# Tuning a minibinder against a STAS domain-containing protein

The target is a STAS domain-containing protein.

Target sequence: MNQVRAQTRRQGDTAIIFVEGYLSGHSAGPLEDAFQEARGAEKILVVFREGDFLNSAGLAVLFDLILSAKEQGKGARIVEPSPHFRKVFRIMGLTEDIEIFETEEAALQGW

Starting minibinder: MRERRLRRLERFAERVLELARERGAPDSLFQKLAEIRAFIDSSDVPSDDELKAVRDELAEILDEVL

Backbone model:
Amino acid sequence: MNQVRAQTRRQGDTAIIFVEGYLSGHSAGPLEDAFQEARGAEKILVVFREGDFLNSAGLAVLFDLILSAKEQGKGARIVEPSPHFRKVFRIMGLTEDIEIFETEEAALQGW
Amino acid sequence: MRERRLRRLERFAERVLELARERGAPDSLFQKLAEIRAFIDSSDVPSDDELKAVRDELAEILDEVL
Repeated sequence: MNQVRAQTRRQGDTAIIFVEGYLSGHSAGPLEDAFQEARGAEKILVVFREGDFLNSAGLAVLFDLILSAKEQGKGARIVEPSPHFRKVFRIMGLTEDIEIFETEEAALQGW
Repeated sequence: MRERRLRRLERFAERVLELARERGAPDSLFQKLAEIRAFIDSSDVPSDDELKAVRDELAEILDEVL
């Protein structure tokens, strides 16, 4: 089982955080580091590359990081990795707080 | 802030409990959910660290139920 990897790339005012591997509550450190690296950006986009191995605990860490960024006034969006992500997102009650998109192109519109 | 996070956490806990009932989860998971409910109900305002810990525990229970 692969550990999560997260890398940040800057495009103008946007930091794009690429996430791959297995995101869990125990292995979220690289994701937290990527958000810290992105702290200077006005906009954050999270993109999953190998996204079918996500559990709810790992998504909870991700959602907290995104909500914290939004509280700081940043734009924040997610490209969804799978239908499982949508189910967990709904159960956690986040549909009003965080925008998710099916594609990177859609998520970058207007940014 | 913490009030909004607490309300979100209460709704999360309710949805996890509902799913656990639908799926016929073992008694041990219902006991954990009851303890979480008691913590939420007994505290005036939990700290940010306490809210995160409960969120993480609920998410782990959700993974066991899904």

All structures and outcomes here are computed, and none has been measured in an experiment.

## 1. Leu19 to Phe

Leu19, in the binder's first helix, only grazes the target's Ile91. Changing it to Phe is predicted to boost binding, and this variant becomes the working design. The ring rests against both Ile91 and Lys87 of the target, so it probably covers nonpolar surface that leucine could not reach.

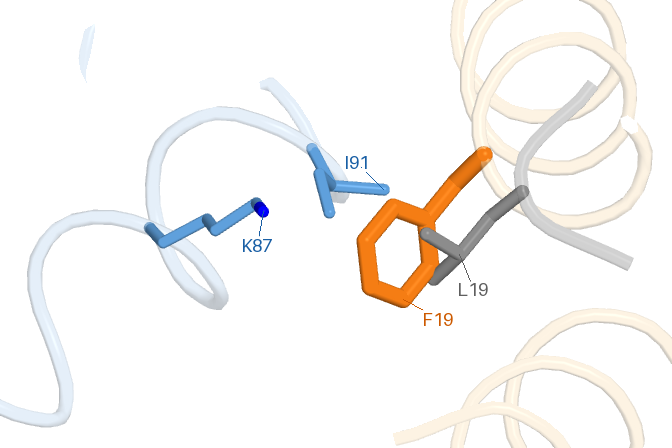
Leu19 to Phe beside the target's Lys87 and Ile91, with the old side chain in gray, the new one in orange and target residues in blue. The close-ups each come from a single predicted structure, whose polar contacts are dashed; the discussion ignores those that don't recur across predictions.

## 2. Leu62 to Met

In the binder's third helix, Leu62 sits against the target's Ser56 and Ile91. Met here is predicted to be strongly deleterious, leaving no reliable binding pose. Both side chains are hydrophobic, which suggests that leucine's branched shape matters as well as its chemistry.

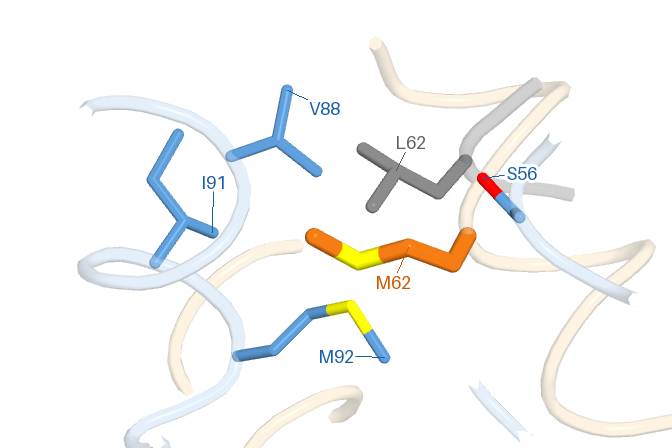
Leu62 to Met among the target's Ser56, Val88, Ile91 and Met92.

## 3. Arg5 to Phe, Arg55 to Val, Leu62 to Gln

The binder's Arg5 forms salt bridges with the target's Asp64 and Glu71 and a hydrogen bond with its Ser68. Arg55 engages the target's Ala60 and Asp64, while Leu62 meets its Ser56 and Ile91.

Together the changes rank far lower, and the binder cannot be placed with confidence. Removing positive charge from an acidic patch and making a hydrophobic contact polar could each contribute.

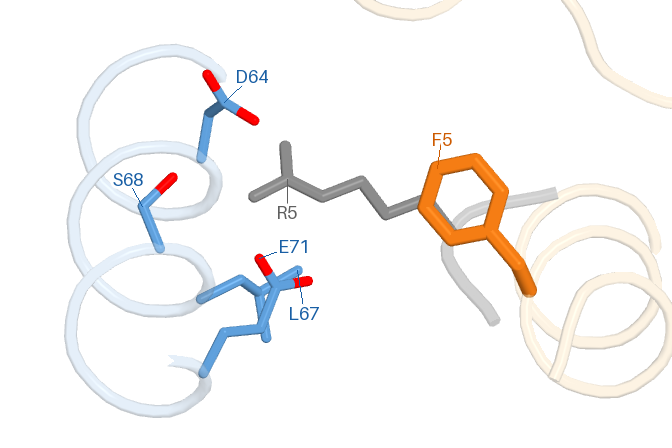
Arg5 to Phe, overlaid on the earlier pose, near the target's Asp64, Leu67, Ser68 and Glu71.

## 4. Arg5 to Lys, Arg15 to Asn, Leu66 to Gln

Arg5 still pairs with the target's Asp64 and Glu71. Arg15 lies against the target's Ile91 and bridges to its Glu96, and the binder's terminal Leu66 touches the target's Val88.

This set is predicted to be beneficial, and all three changes are kept. Asn15 stays against Ile91 and hydrogen-bonds to its backbone, Gln66 hydrogen-bonds to the target's Ser56 and His84, and Lys5 merely brushes Glu71. The new hydrogen bonds may outweigh the lost salt bridges, though no single change can take the credit.

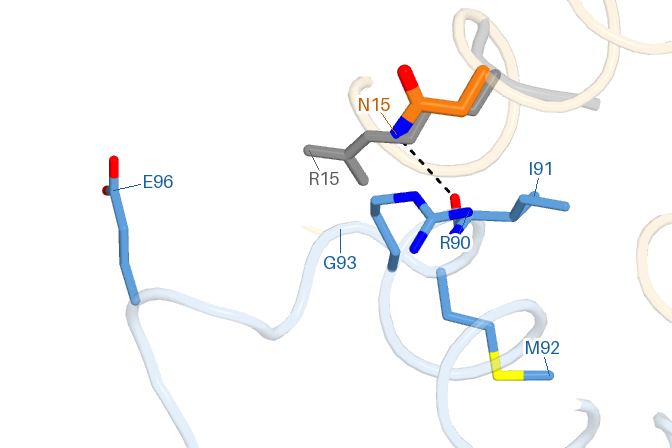
Arg15 to Asn beside the target's Arg90, Ile91, Met92, Gly93 and Glu96.

## 5. Phe19 to Trp, Leu62 to Phe

The binder's Phe19 and Leu62 both lean on the target's Ile91, and Leu62 also meets its Ser56. Enlarging both is predicted to diminish binding sharply. The larger rings retain those partners, with Trp19 also reaching the target's Lys87, so the contacts do not explain the drop. Crowding around Ile91 is one possibility.

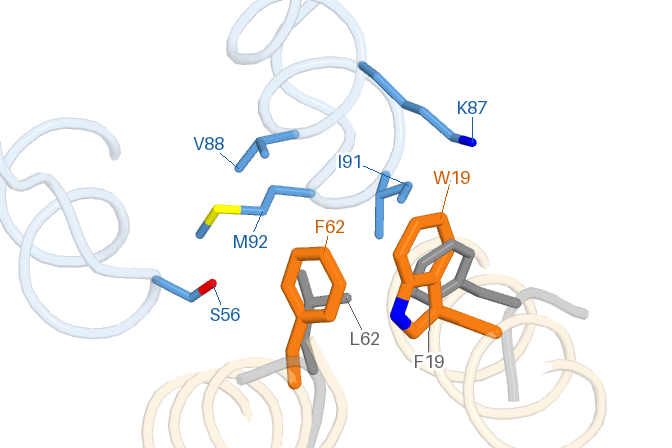
Leu62 to Phe and Phe19 to Trp around the target's Ser56, Lys87, Val88, Ile91 and Met92.

## 6. Arg8 to Gln

Arg8, in the first helix, touches the target's Leu67 and forms salt bridges with its Glu71 and Asp97. The change to Gln is predicted to be neutral, so the working design keeps Arg for now. Gln8 hydrogen-bonds to the backbone of the target's Met92 and rests on its Leu94, apparently an even trade.

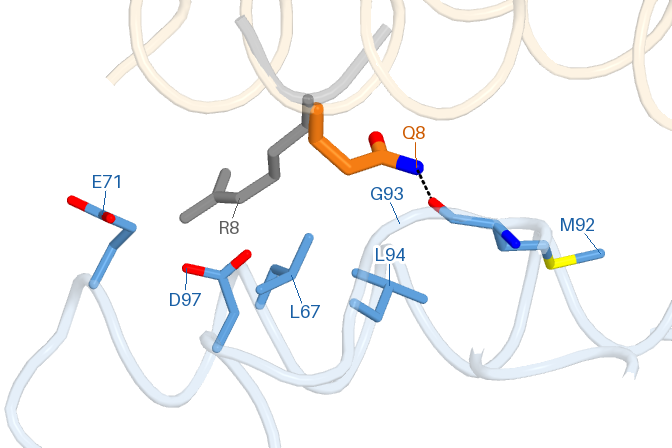
Arg8 to Gln among the target's Leu67, Glu71, Met92, Leu94 and Asp97.

## 7. Asn15 to Val

The binder's Asn15 lies against the target's Ile91 and hydrogen-bonds to its backbone. With Val, the variant ranks much lower and has no dependable pose. Valine's side chain cannot donate a hydrogen bond, whereas both Asn and the original Arg can, so this spot likely prefers a polar group.

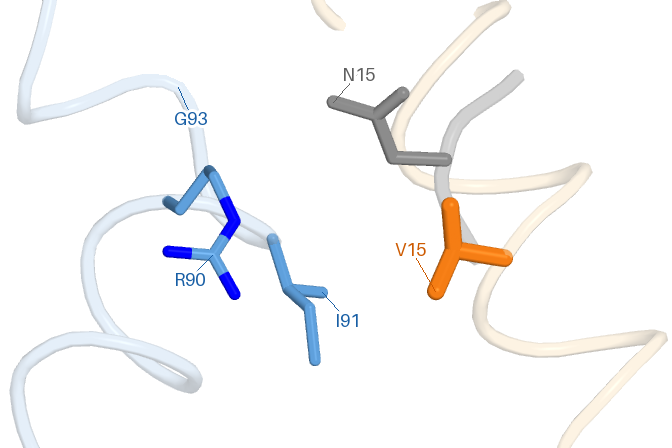
Asn15 to Val near the target's Arg90, Ile91 and Gly93.

## 8. Arg11 to Ser, Glu14 to Pro, Glu50 to Gln

Arg11 reaches a target loop, hydrogen-bonding to the Gly93 backbone and pairing with Asp97. The binder's Glu14 and Glu50 make no lasting contact with the target.

The combination is predicted to be deleterious. Ser11 only skims the target's Ile91 and Gly93, while Pro14 and Gln50 remain out of contact. Losing arginine's reach and charge is the likeliest cause, although it is not tested alone.

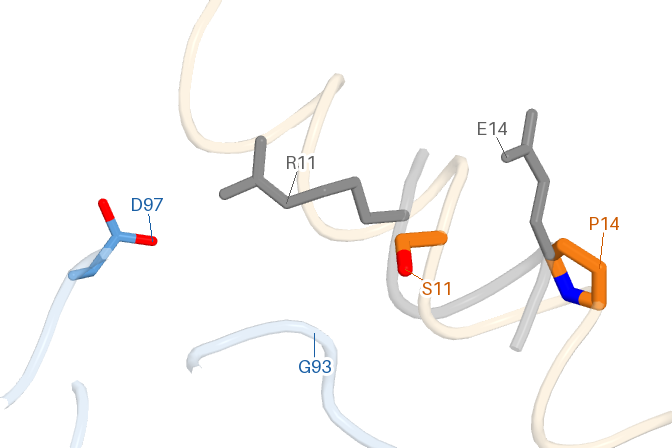
Arg11 to Ser and Glu14 to Pro, with the target's Gly93 and Asp97.

## 9. Ala59 to Leu

Ala59, in the third helix, nestles against the target's Ser56 and Ala57. Leu in its place ranks lower. It reaches the target's Ala60 and Met92 but loses Ala57, and the binder's Leu62 and Arg11 let go of Ser56 and Asp97, respectively. The longer side chain may be nudging the binder out of position.

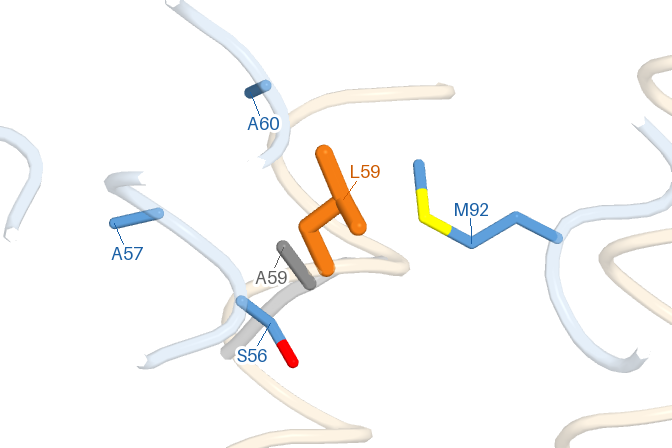
Ala59 to Leu beside the target's Ser56, Ala57, Ala60 and Met92.

## 10. Arg8 to Asn, Arg11 to Pro, Phe12 to Ile

Between them, the binder's Arg8 and Arg11 engage the target's Leu67, Glu71, Gly93 and Asp97, while Phe12 covers its Ile91 and Met92. Replacing all three is predicted to diminish binding severely, and no credible complex emerges. The variant gives up charge and an aromatic contact while putting a proline into the helix, and any of these could be responsible.

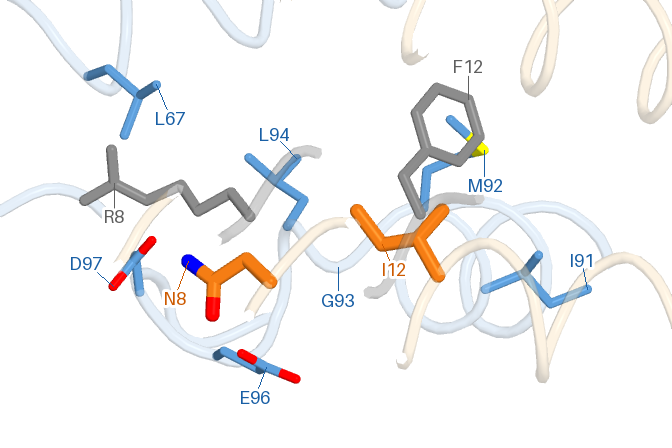
Arg8 to Asn and Phe12 to Ile near the target's Leu67, Ile91, Met92, Leu94 and Asp97.

## 11. Met1 to Ser, Arg8 to Gln, Glu60 to Ala

The binder's Met1 lightly touches the target's Glu71, Arg8 bridges to Glu71 and the target's Asp97, and Glu60 has no regular partner on the target.

This variant ranks higher and becomes the working design. The backbone of Ser1 hydrogen-bonds to Glu71, Gln8 again finds the target's Met92 backbone and Leu94, and Ala60 stays clear. Because Gln8 alone is predicted to be neutral, the gain probably needs at least one of the other changes.

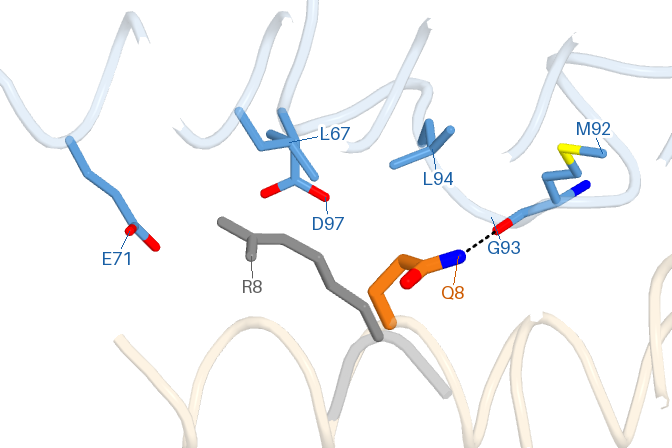
Arg8 to Gln with the target's Leu67, Glu71, Met92, Gly93, Leu94 and Asp97.

## 12. Ala53 to Glu

Ala53 sits in the third helix without engaging the target. Glu is predicted to be neutral here and is not adopted. It finds no partner either, which presumably explains why the added charge matters so little.

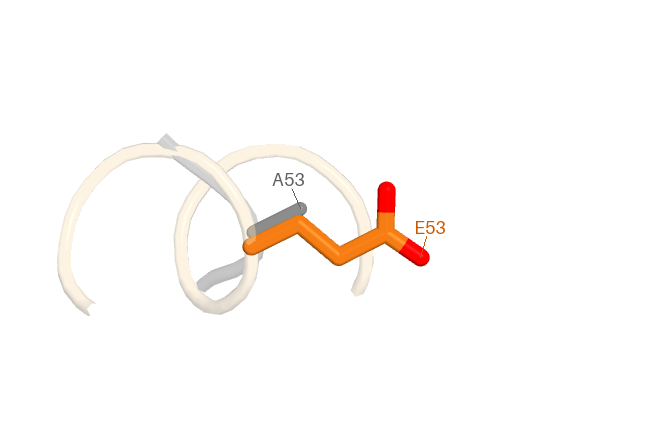
Ala53 to Glu, with no target residue near enough to draw.

## 13. Ala38 to Asp, Ser42 to Gly, Val45 to Asn

Ala38 lies in the binder's second helix, with Ser42 and Val45 in the following loop, all off the interface. The variant ranks about level with the working design, which stays as it is. The new residues also leave the target untouched, suggesting that this region tolerates variation.

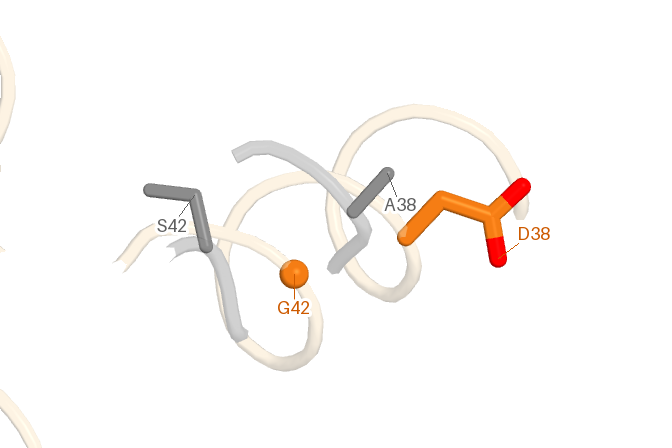
Ala38 to Asp and Ser42 to Gly, with no target residue close enough to show.

## 14. Lys5 to Tyr, Arg55 to Asn

The binder's Lys5 brushes the target's Asp64 and Glu71, while Arg55 rests on the target's Ala60 and forms a salt bridge with Asp64. This pair of changes is predicted to be highly deleterious. Tyr5 hardly reaches Asp64, and Asn55 keeps just a faint contact with Ala60. Leaving the acidic patch without these positive partners is a plausible cause.

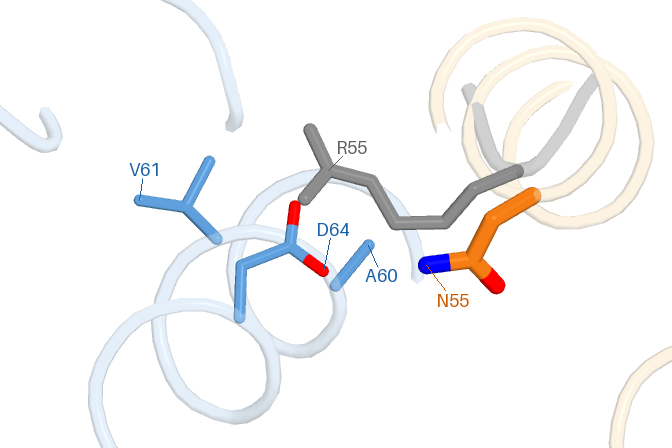
Arg55 to Asn near the target's Ala60, Val61 and Asp64.

## 15. Glu14 to Pro, Ala59 to Val

The binder's Glu14 is out of contact, and Ala59 lies against the target's Ser56 and Ala57. Together these changes are predicted to boost binding, and both join the working design.

Val59 keeps alanine's partners, perhaps filling the space more snugly without leucine's excess length. The binder's Arg4 also gains contact with the target's Asp97. Pro14 does not engage the target, but it could reshape the first helix, so the credit cannot go to valine alone.

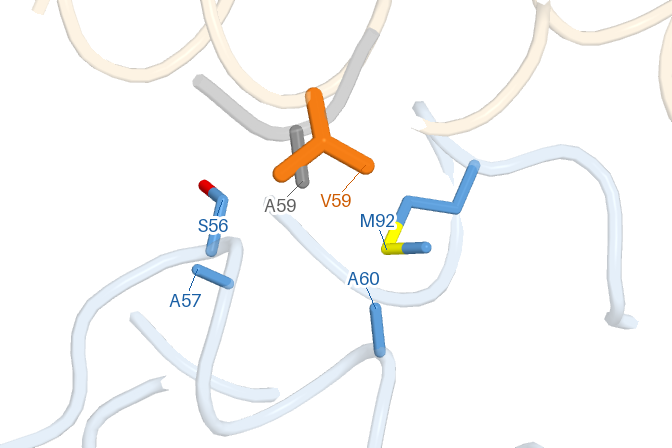
Ala59 to Val beside the target's Ser56, Ala57, Ala60 and Met92.

## 16. Arg11 to His, Leu62 to Ser

Arg11 now holds the target's Gly93 backbone and bridges to its Glu96 and Asp97, while Leu62 remains against its Ser56 and Ile91. The variant ranks far lower, with no trustworthy pose. Histidine is shorter than arginine and mostly uncharged, and serine offers little nonpolar surface, so both sites may suffer.

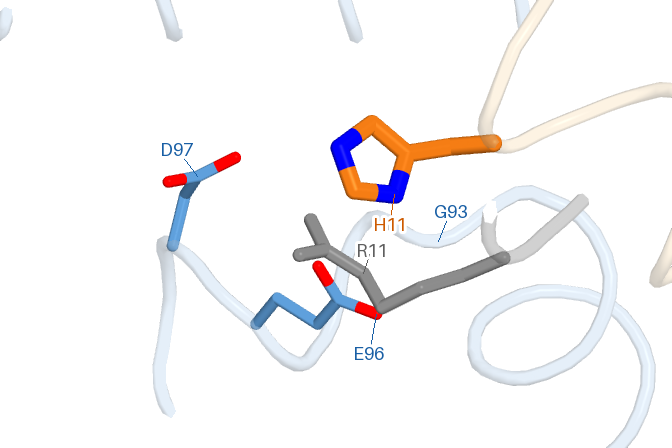
Arg11 to His near the target's Gly93, Glu96 and Asp97.

## 17. Arg4 to Tyr, Gln8 to Asn, Arg11 to Phe

The binder's Arg4 lies against the target's Leu67 and Asp97. Gln8 engages the target's Met92 and Leu94, and Arg11 its Gly93, Glu96 and Asp97.

A large loss of binding is predicted. Tyr4 adds a hydrogen bond to Asp97, and Asn8 bonds to the Met92 and Gly93 backbones but loses Leu94. Phe11 only grazes Gly93 and Glu96. The added hydrogen bonds seem unable to make up for the missing salt bridges and nonpolar contact.

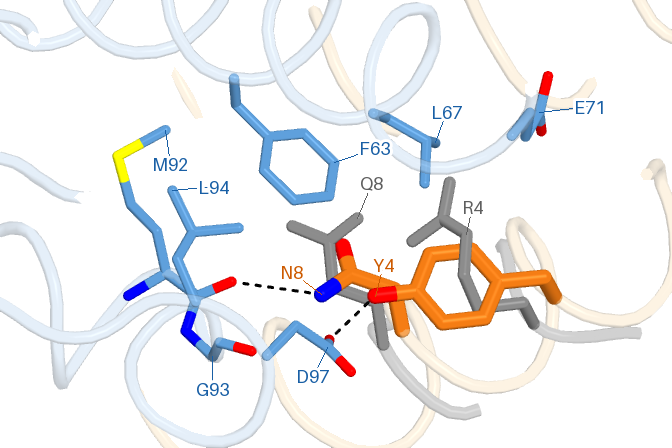
Arg4 to Tyr and Gln8 to Asn among the target's Leu67, Met92, Gly93, Leu94 and Asp97.

## 18. Arg11 to Ile, Arg55 to Ala, Leu62 to Met

The binder's Arg11 pairs with the target's Glu96 and Asp97, Arg55 pairs with its Asp64, and Leu62 meets its Ser56 and Ile91. These changes are predicted to be strongly deleterious, and the binder's placement becomes uncertain. Met62 has that effect by itself in an earlier variant, so little can be learned here about the arginines.

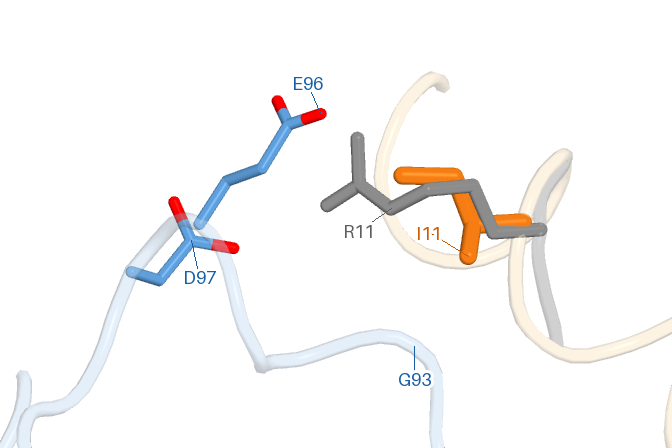
Arg11 to Ile, overlaid on the earlier pose, with the target's Gly93, Glu96 and Asp97.

## 19. Gln8 to Phe, Asn15 to Ser

Both binder amides hydrogen-bond to the target's backbone, Gln8 at Met92 and Asn15 at Arg90 and Ile91. Replacing them ranks much lower and yields no convincing pose. Phenylalanine cannot make such a bond, and serine may be too short to stand in for asparagine.

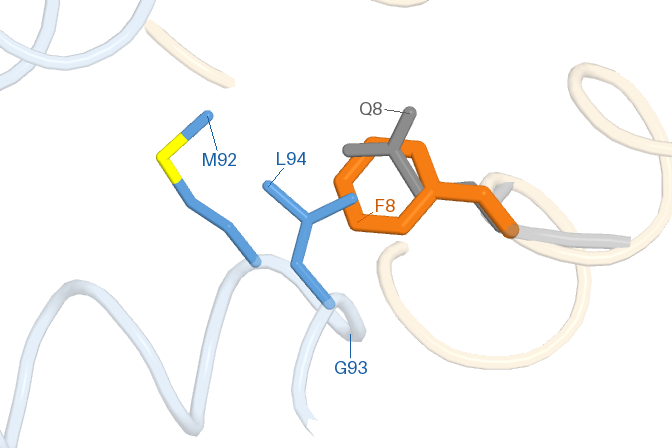
Gln8 to Phe, overlaid on the earlier pose, beside the target's Met92, Gly93 and Leu94.

## What this target wants from a binder

The best design is variant 15, which ranks far higher than the start and has a confidently predicted interface. It carries Ser1, Lys5, Gln8, Pro14, Asn15, Phe19, Val59, Ala60 and Gln66.

Final sequence: SRERKLRQLERFAPNVLEFARERGAPDSLFQKLAEIRAFIDSSDVPSDDELKAVRDELVAILDEVQ

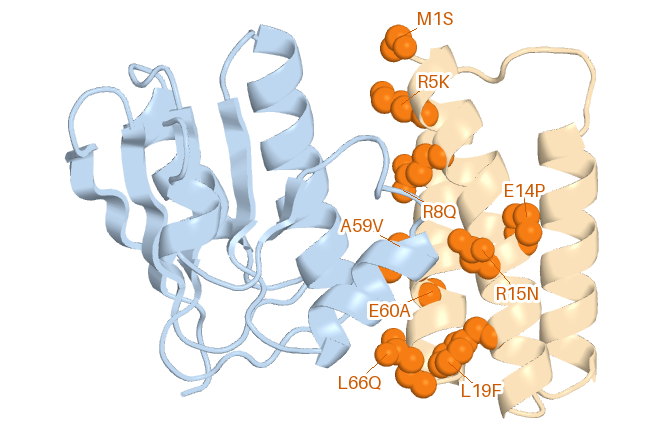
The final complex, with the target in pale blue, the binder in pale orange and side chains that differ from the start as orange spheres.

The predictions favor well-fitted hydrophobic side chains around the target's Ile91, supplied by the binder's Phe12, Phe19 and Leu62. Every variant that replaces Leu62 ranks far lower, even with Met as the only change. Against the target's Ser56 and Ala57, position 59 suits a compact residue such as Ala or Val.

They also favor hydrogen-bond donors along the target's backbone from Arg90 to Gly93, provided by the binder's Gln8, Arg11 and Asn15, though Arg serves about as well at position 8. At the binder's far end, Asp63 and Gln66 hydrogen-bond to the target's Ser56.

Long, positive side chains appear to suit the acidic sites, with the binder's Arg11 facing Glu96 and Asp97 and its Arg55 facing Asp64. Every variant lacking either arginine ranks lower, although each includes other changes too.

The predictions argue against removing those charges, placing Val at binder position 15 or Leu at 59, and enlarging positions 19 and 62 together. The changes tried away from the interface, at binder positions 38, 42, 45 and 53, make little predicted difference.